# Reading a nanobody interface on an amino-acid N-acetyltransferase

The starting design was a nanobody, modelled against a helix and adjoining loop of the amino-acid N-acetyltransferase from Chitinimonas taiwanensis. All structures and binding effects described here were computed, and none was measured.

Target: MHIEPISDLRAAQQLLAAMDLPYADLATLPDLTLVGMHSAGELVAMAGIEGHAQIGLLRSLAVAPAYRQQGLASQLIAHLEQLARQQGRHTLYLLTTSAEAFFVRHGYQAIAREAAPPALRQTSQFSTLCPASARILSKPLT

Starting nanobody: DVQLQASGGGSVQAGGSLRLSCVASQNVLSFLVMGWYRQVPGSQRERVALILDGGTIYAGSVEGRFTISRDNAKNSIYLQMNNLKPEDSAVYYCRAADYRDYWGQGTQVTVSS

Residues are numbered sequentially along each chain, with no antibody scheme.

In the binder's CDR1, L32 nestled among target R10, Q13, Q14 and Y23, while V33 lay against target Q14, A17 and A18. In CDR2, L50 and L52 covered target A18 and Q14, and D53 formed a salt bridge with target R10. Target D20 was held by the binder's framework Y37 and R47 and by CDR3 R95. The CDR3 backbone also hydrogen-bonded to target Y23.

Each variant was built on the best design so far, the incumbent, and compared with it. Mutations were carried forward only when a variant became the incumbent.

## The margins of CDR3 and CDR1

The first variant, D101→T, was predicted to bind more weakly. Aspartate and threonine both only grazed target Y23, so the contacts did not explain the loss.

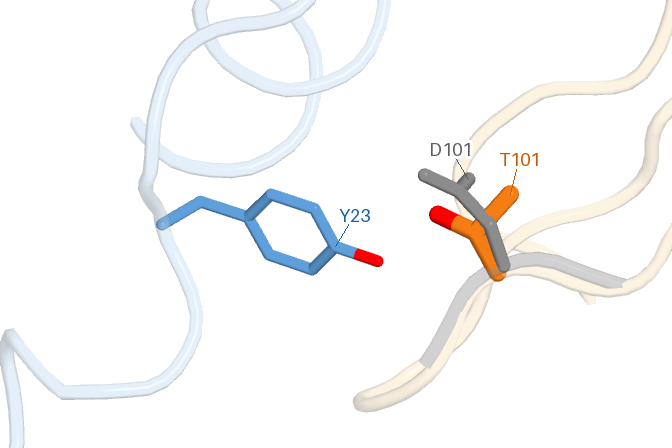
D101→T near target Y23, with the old side chain gray, the new one orange and the target blue. In every panel, a dashed line is a polar contact in that particular model; only those that persist from model to model count as bonds in the text.

D101→G was a far poorer predicted binder, and it could not be placed reliably on the target. With both replacements faring worse, the aspartate may have supported the shape of CDR3, which flexible glycine would do least well.

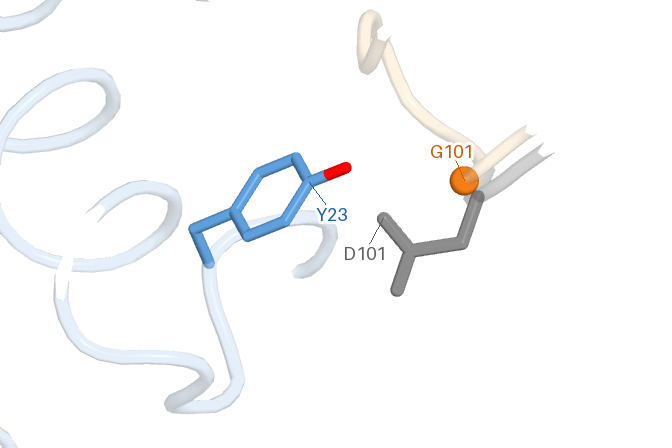
D101→G beside target Y23.

V28→I was predicted to bind more tightly and became the incumbent. Neither side chain kept any consistent contact with the target. The extra carbon may have helped settle CDR1, but nothing at the interface showed why.

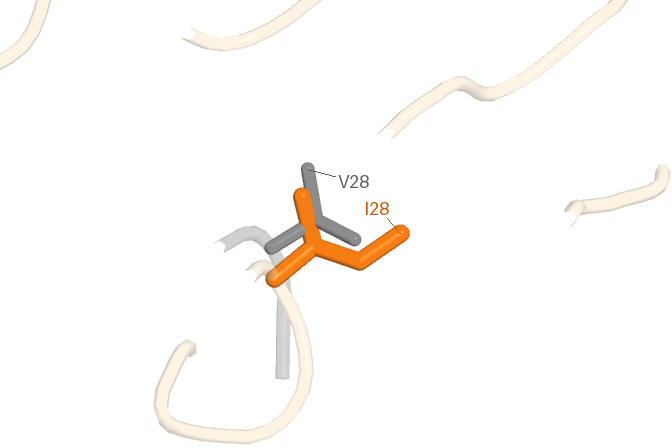
V28→I, with no target residue near enough to draw.

## CDR2 and the target helix

L52→R was predicted to bind much more weakly. Arginine still rested against target Q14, and binder I57 even gained contact with target M19. A plausible cost was putting a long, charged side chain where leucine had offered a compact nonpolar surface, since partly burying a charge strips away its water.

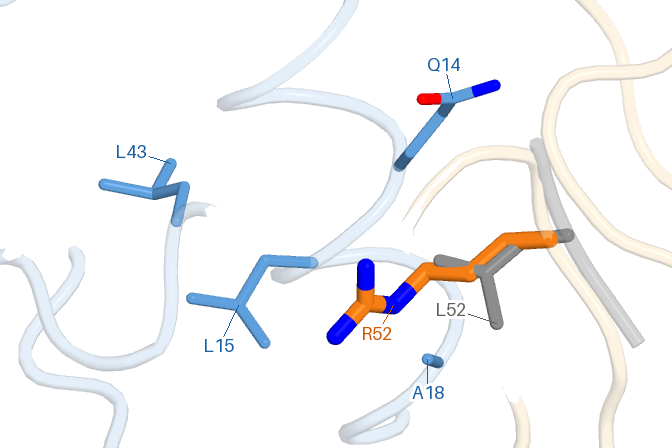
L52→R among target Q14, L15, A18 and L43.

G55→F with Y99→D made a poorer predicted binder. In CDR2, the phenylalanine reached target E42, where glycine had made no lasting contact, and binder L52 added contact with target A18. In CDR3, residue 99 skimmed target Y23 and A24 before and after. More contact had not made a better design, though neither mutation could be blamed individually.

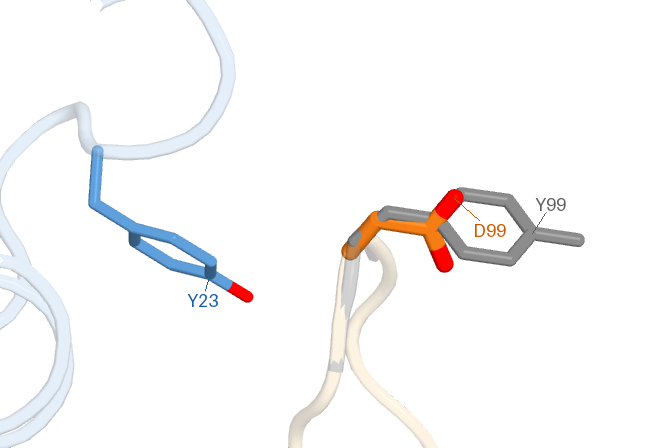
Y99→D near target Y23.

## CDR3 and CDR1 around target Y23

A97→I with R100→H was predicted to bind better, and both mutations were kept. Alanine had hardly reached target Y23, whereas isoleucine fitted against both that ring and target A17. Residue 100 only brushed Y23 on either side of this comparison.

Elsewhere, the binder's L29 backbone gained a hydrogen bond to target R10, Y99 gained one to target Q13, and V33 settled against target Q14. Binder Y37 let go of target D20, and R95 lost its bond to the target A17 backbone. Better nonpolar filling at 97 was a likely contributor, but this pair could not establish it.

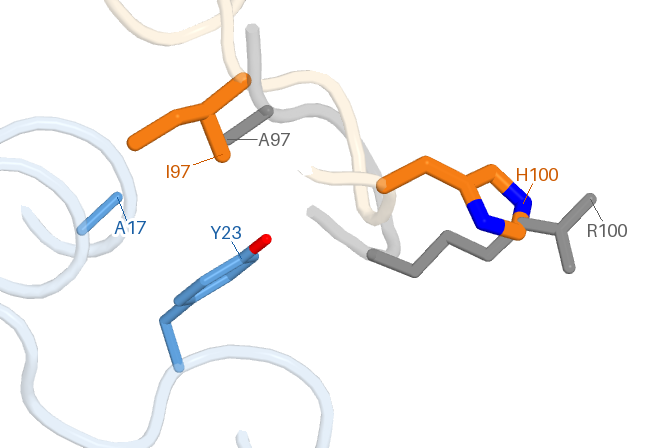
A97→I and R100→H with target A17 and Y23.

L32→M was predicted to bind worse. Methionine kept the backbone hydrogen bond to target Q14 and still lay against Q13, Q14 and Y23, but it lost leucine's contact with target R10. Binder Y99 also lost its bond to Q13. Though similarly nonpolar, an unbranched, flexible chain perhaps matched this hollow less well.

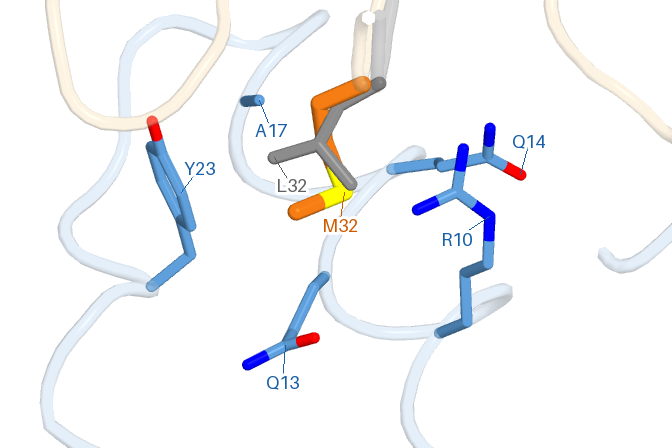
L32→M among target R10, Q13, Q14, A17 and Y23.

## The CDR2 tip and the CDR1 contact

G54→K gave a better predicted binder and joined the incumbent. Glycine had lain at the fringe of target E42, and lysine lightly touched both G41 and E42. Attraction to the acidic E42 was a reasonable inference, although no salt bridge appeared.

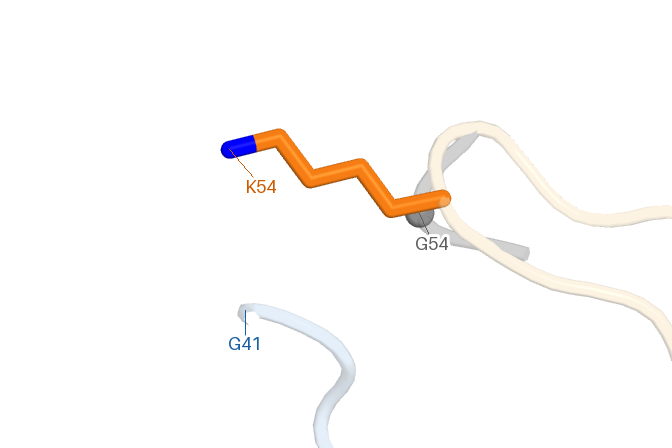
G54→K near target G41.

L32→F with K54→M was predicted to bind far worse. Phenylalanine lost contact with target R10 while keeping leucine's other partners. Methionine stayed loosely beside target G41 and E42, without lysine's charge. Either change could have contributed.

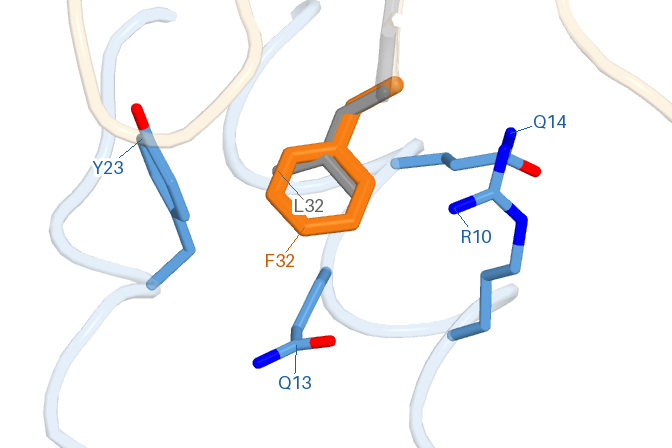
L32→F with target R10, Q13, Q14 and Y23.

L32→F alone was also predicted to bind much more weakly, so this mutation was sufficient for a large loss. Here the ring leaned on target R10 and Q13 but no longer on Q14 or Y23, although the backbone bond to Q14 survived. In neither variant did phenylalanine reach all of leucine's partners, suggesting that the rigid ring was a poor fit.

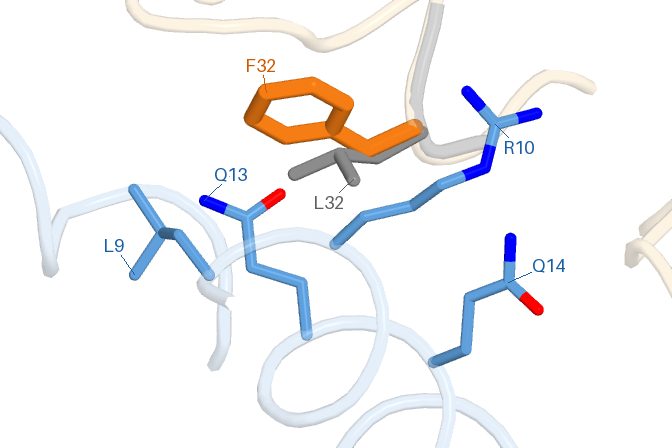
L32→F with target L9, R10, Q13 and Q14, the old binder overlaid on the new pose.

L52→V with K54→L was a poorer predicted binder. Valine still met target Q14, and leucine at 54 remained at the edge of target G41 and E42. Shorter reach at 52 or lost charge at 54 might have mattered, but the unchanged contacts could not distinguish them.

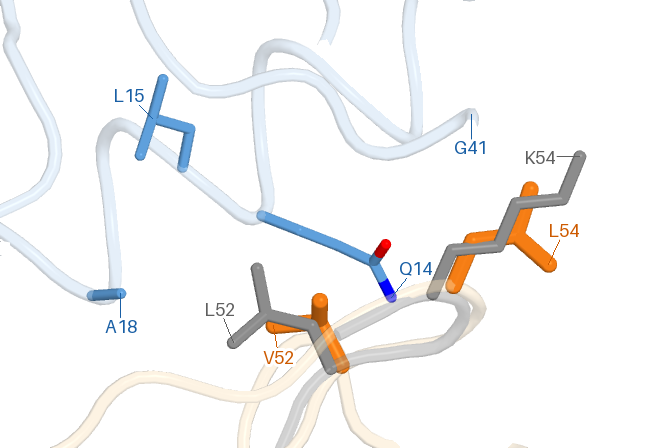
L52→V and K54→L with target Q14, L15, A18 and G41.

## Around the rim

L29→S was predicted to bind about as well, and the incumbent stayed. Residue 29 bonded to target R10 through its backbone, which serine did too. Binder Y99 lost its bond to target Q13 and its packing against target Y23 without evident cost.

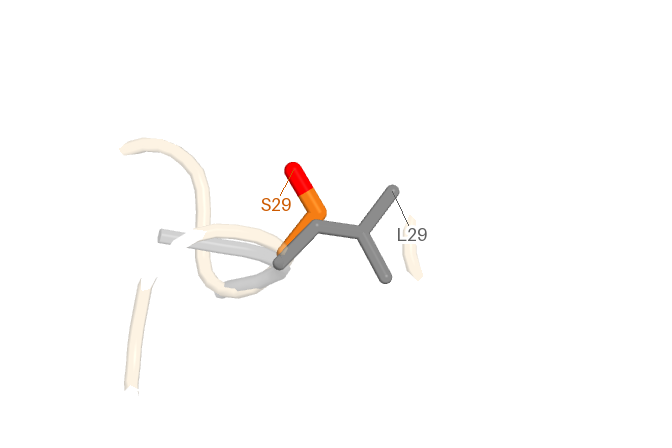
L29→S, with no target residue close enough to show.

Y99→R left predicted binding essentially unchanged and was not kept. Tyrosine had hydrogen-bonded to target Q13, made a backbone bond to Y23, and lain against Y23 and A24. Arginine merely grazed Y23. Binder D98 picked up a backbone bond to Y23, perhaps compensating, while binder L29 lost its bond to target R10. A well-connected residue thus proved replaceable in the model.

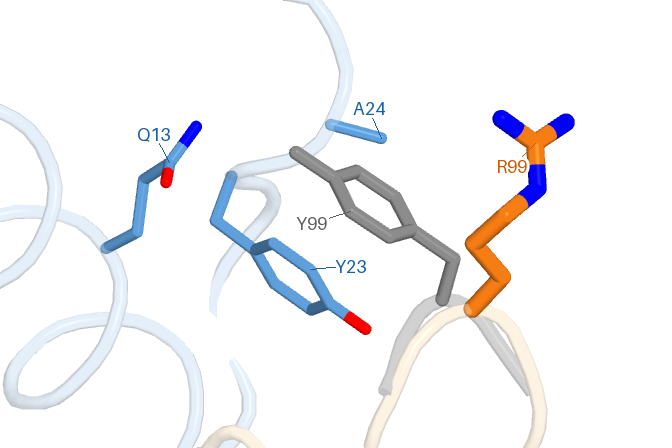
Y99→R with target Q13, Y23 and A24.

T56→I was a comparable predicted binder, so threonine remained. Both side chains scarcely reached target E42, consistent with a peripheral site indifferent to this change in polarity.

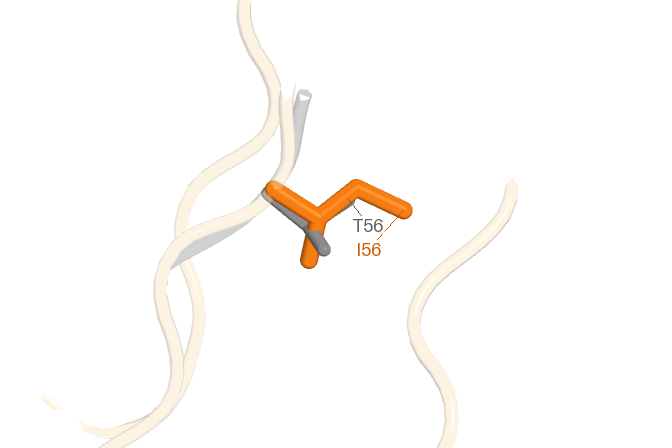
T56→I, with no target residue within drawing distance.

## Along the helix face

I97→A was predicted to bind more weakly. This reversal kept H100, isolating the value of isoleucine. Alanine lost target A17 and only brushed Y23. Binder V33 slipped from target Q14, and Y99 lost its bond to target Q13 and its packing against Y23. Framework Y37 and R47 recovered contacts with target D20 and M19, respectively, but that apparently did not make up for the smaller side chain.

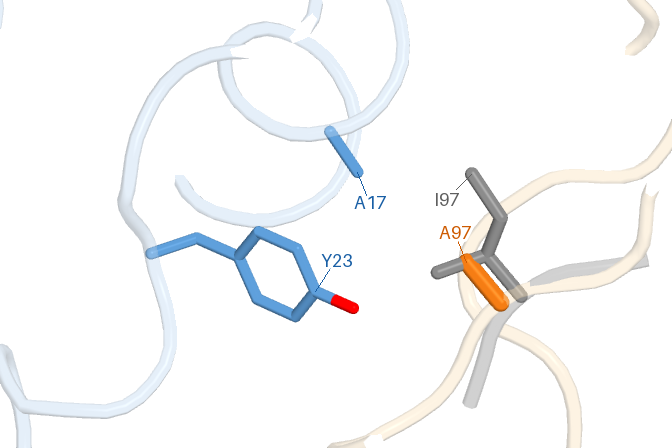
I97→A beside target A17 and Y23.

L52→Y with G55→R was a much poorer predicted binder. Tyrosine reached target A18 as well as Q14, and arginine lay against target E42, which glycine had only skimmed. However, binder D53 lost its salt bridge to target R10 and a hydrogen bond to Q14, and ended up near the like-charged E42. The salt bridge from binder R47 to target D20 also broke. The combined bulk may have displaced the binder from its polar partners.

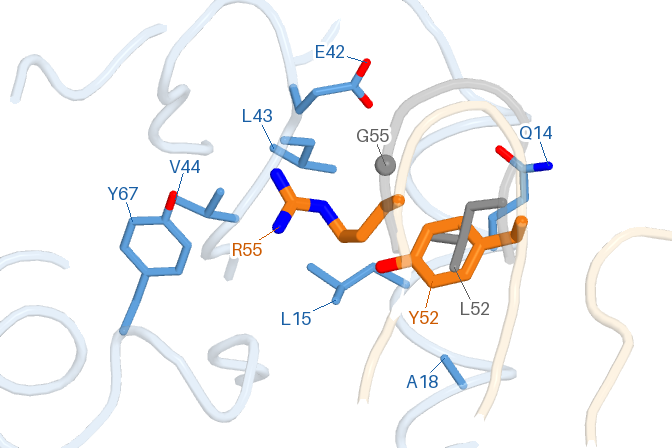
L52→Y and G55→R amid target residues including Q14, A18 and E42.

L50→A with D53→T was predicted to bind worse. Alanine barely reached target A18, which leucine had covered. Threonine preserved hydrogen bonding to target Q14 but gave up the close packing there and the salt bridge to R10. The binder also lost L29's bond to target R10 and L32's contact with Q13, while its Y37 and R47 regained target D20 and M19. Lost nonpolar cover and lost charge were both plausible causes.

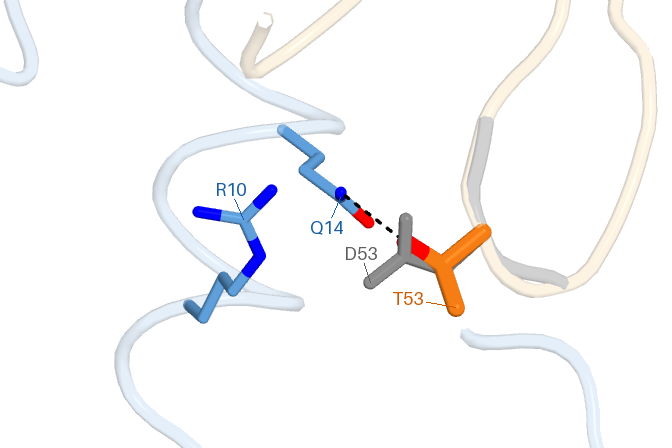
D53→T with target R10 and Q14.

L32→R was predicted to bind far more weakly, and no dependable bound arrangement emerged. Arginine would have brought a positive charge into leucine's snug site beside target R10, so repulsion and poor shape may both have played a part.

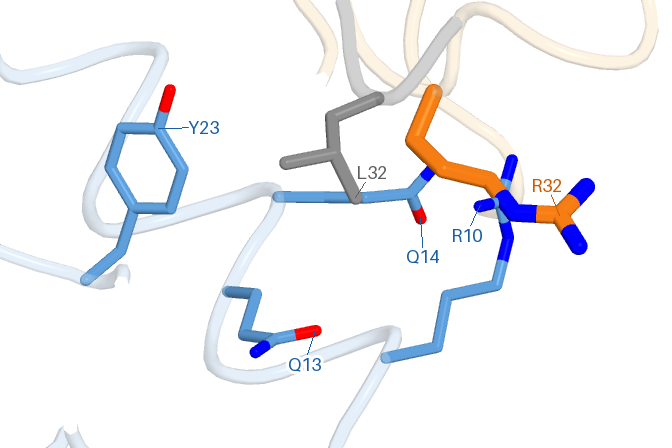
L32→R with target R10, Q13, Q14 and Y23, the variant overlaid on the earlier design's pose.

## The whole interface

The best design carried V28→I, G54→K, A97→I and R100→H. It was predicted to bind far more tightly than the start, with a confidently modelled interface.

Final nanobody: DVQLQASGGGSVQAGGSLRLSCVASQNILSFLVMGWYRQVPGSQRERVALILDKGTIYAGSVEGRFTISRDNAKNSIYLQMNNLKPEDSAVYYCRAIDYHDYWGQGTQVTVSS

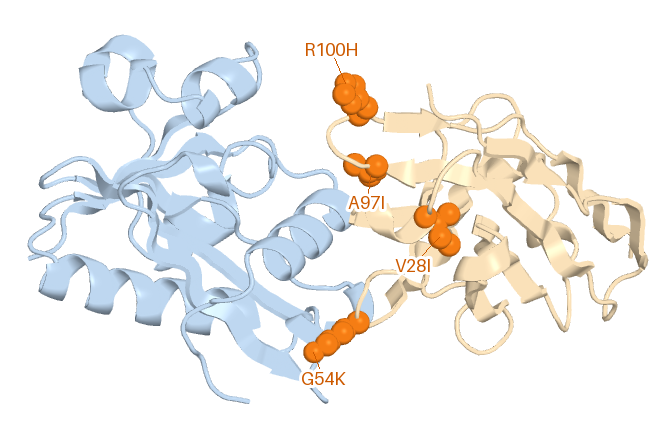
The final complex, with the target pale blue, the binder pale orange and side chains that differ from the start as orange spheres.

So what did this target want? The predictions favored branched aliphatic side chains along its helix: binder leucine at 32, spanning target R10, Q13, Q14 and Y23, isoleucine at 97 against target A17 and Y23, and leucine at 52 over target Q14. Binder V33, L50 and I57 extended that surface, though none was tested alone.

Around it, the favored design matched charges, with binder D53 facing target R10, R47 and R95 facing target D20, and K54 loosely near target E42. The predictions also preferred binder I28 and D101 despite little or no direct contact, and they tolerated the single mutations tried at 29, 56 and 99.

They argued against methionine and especially phenylalanine or arginine at binder position 32, arginine at 52, bulky residues at 52 and 55 together, alanine at 97, and threonine or especially glycine at 101.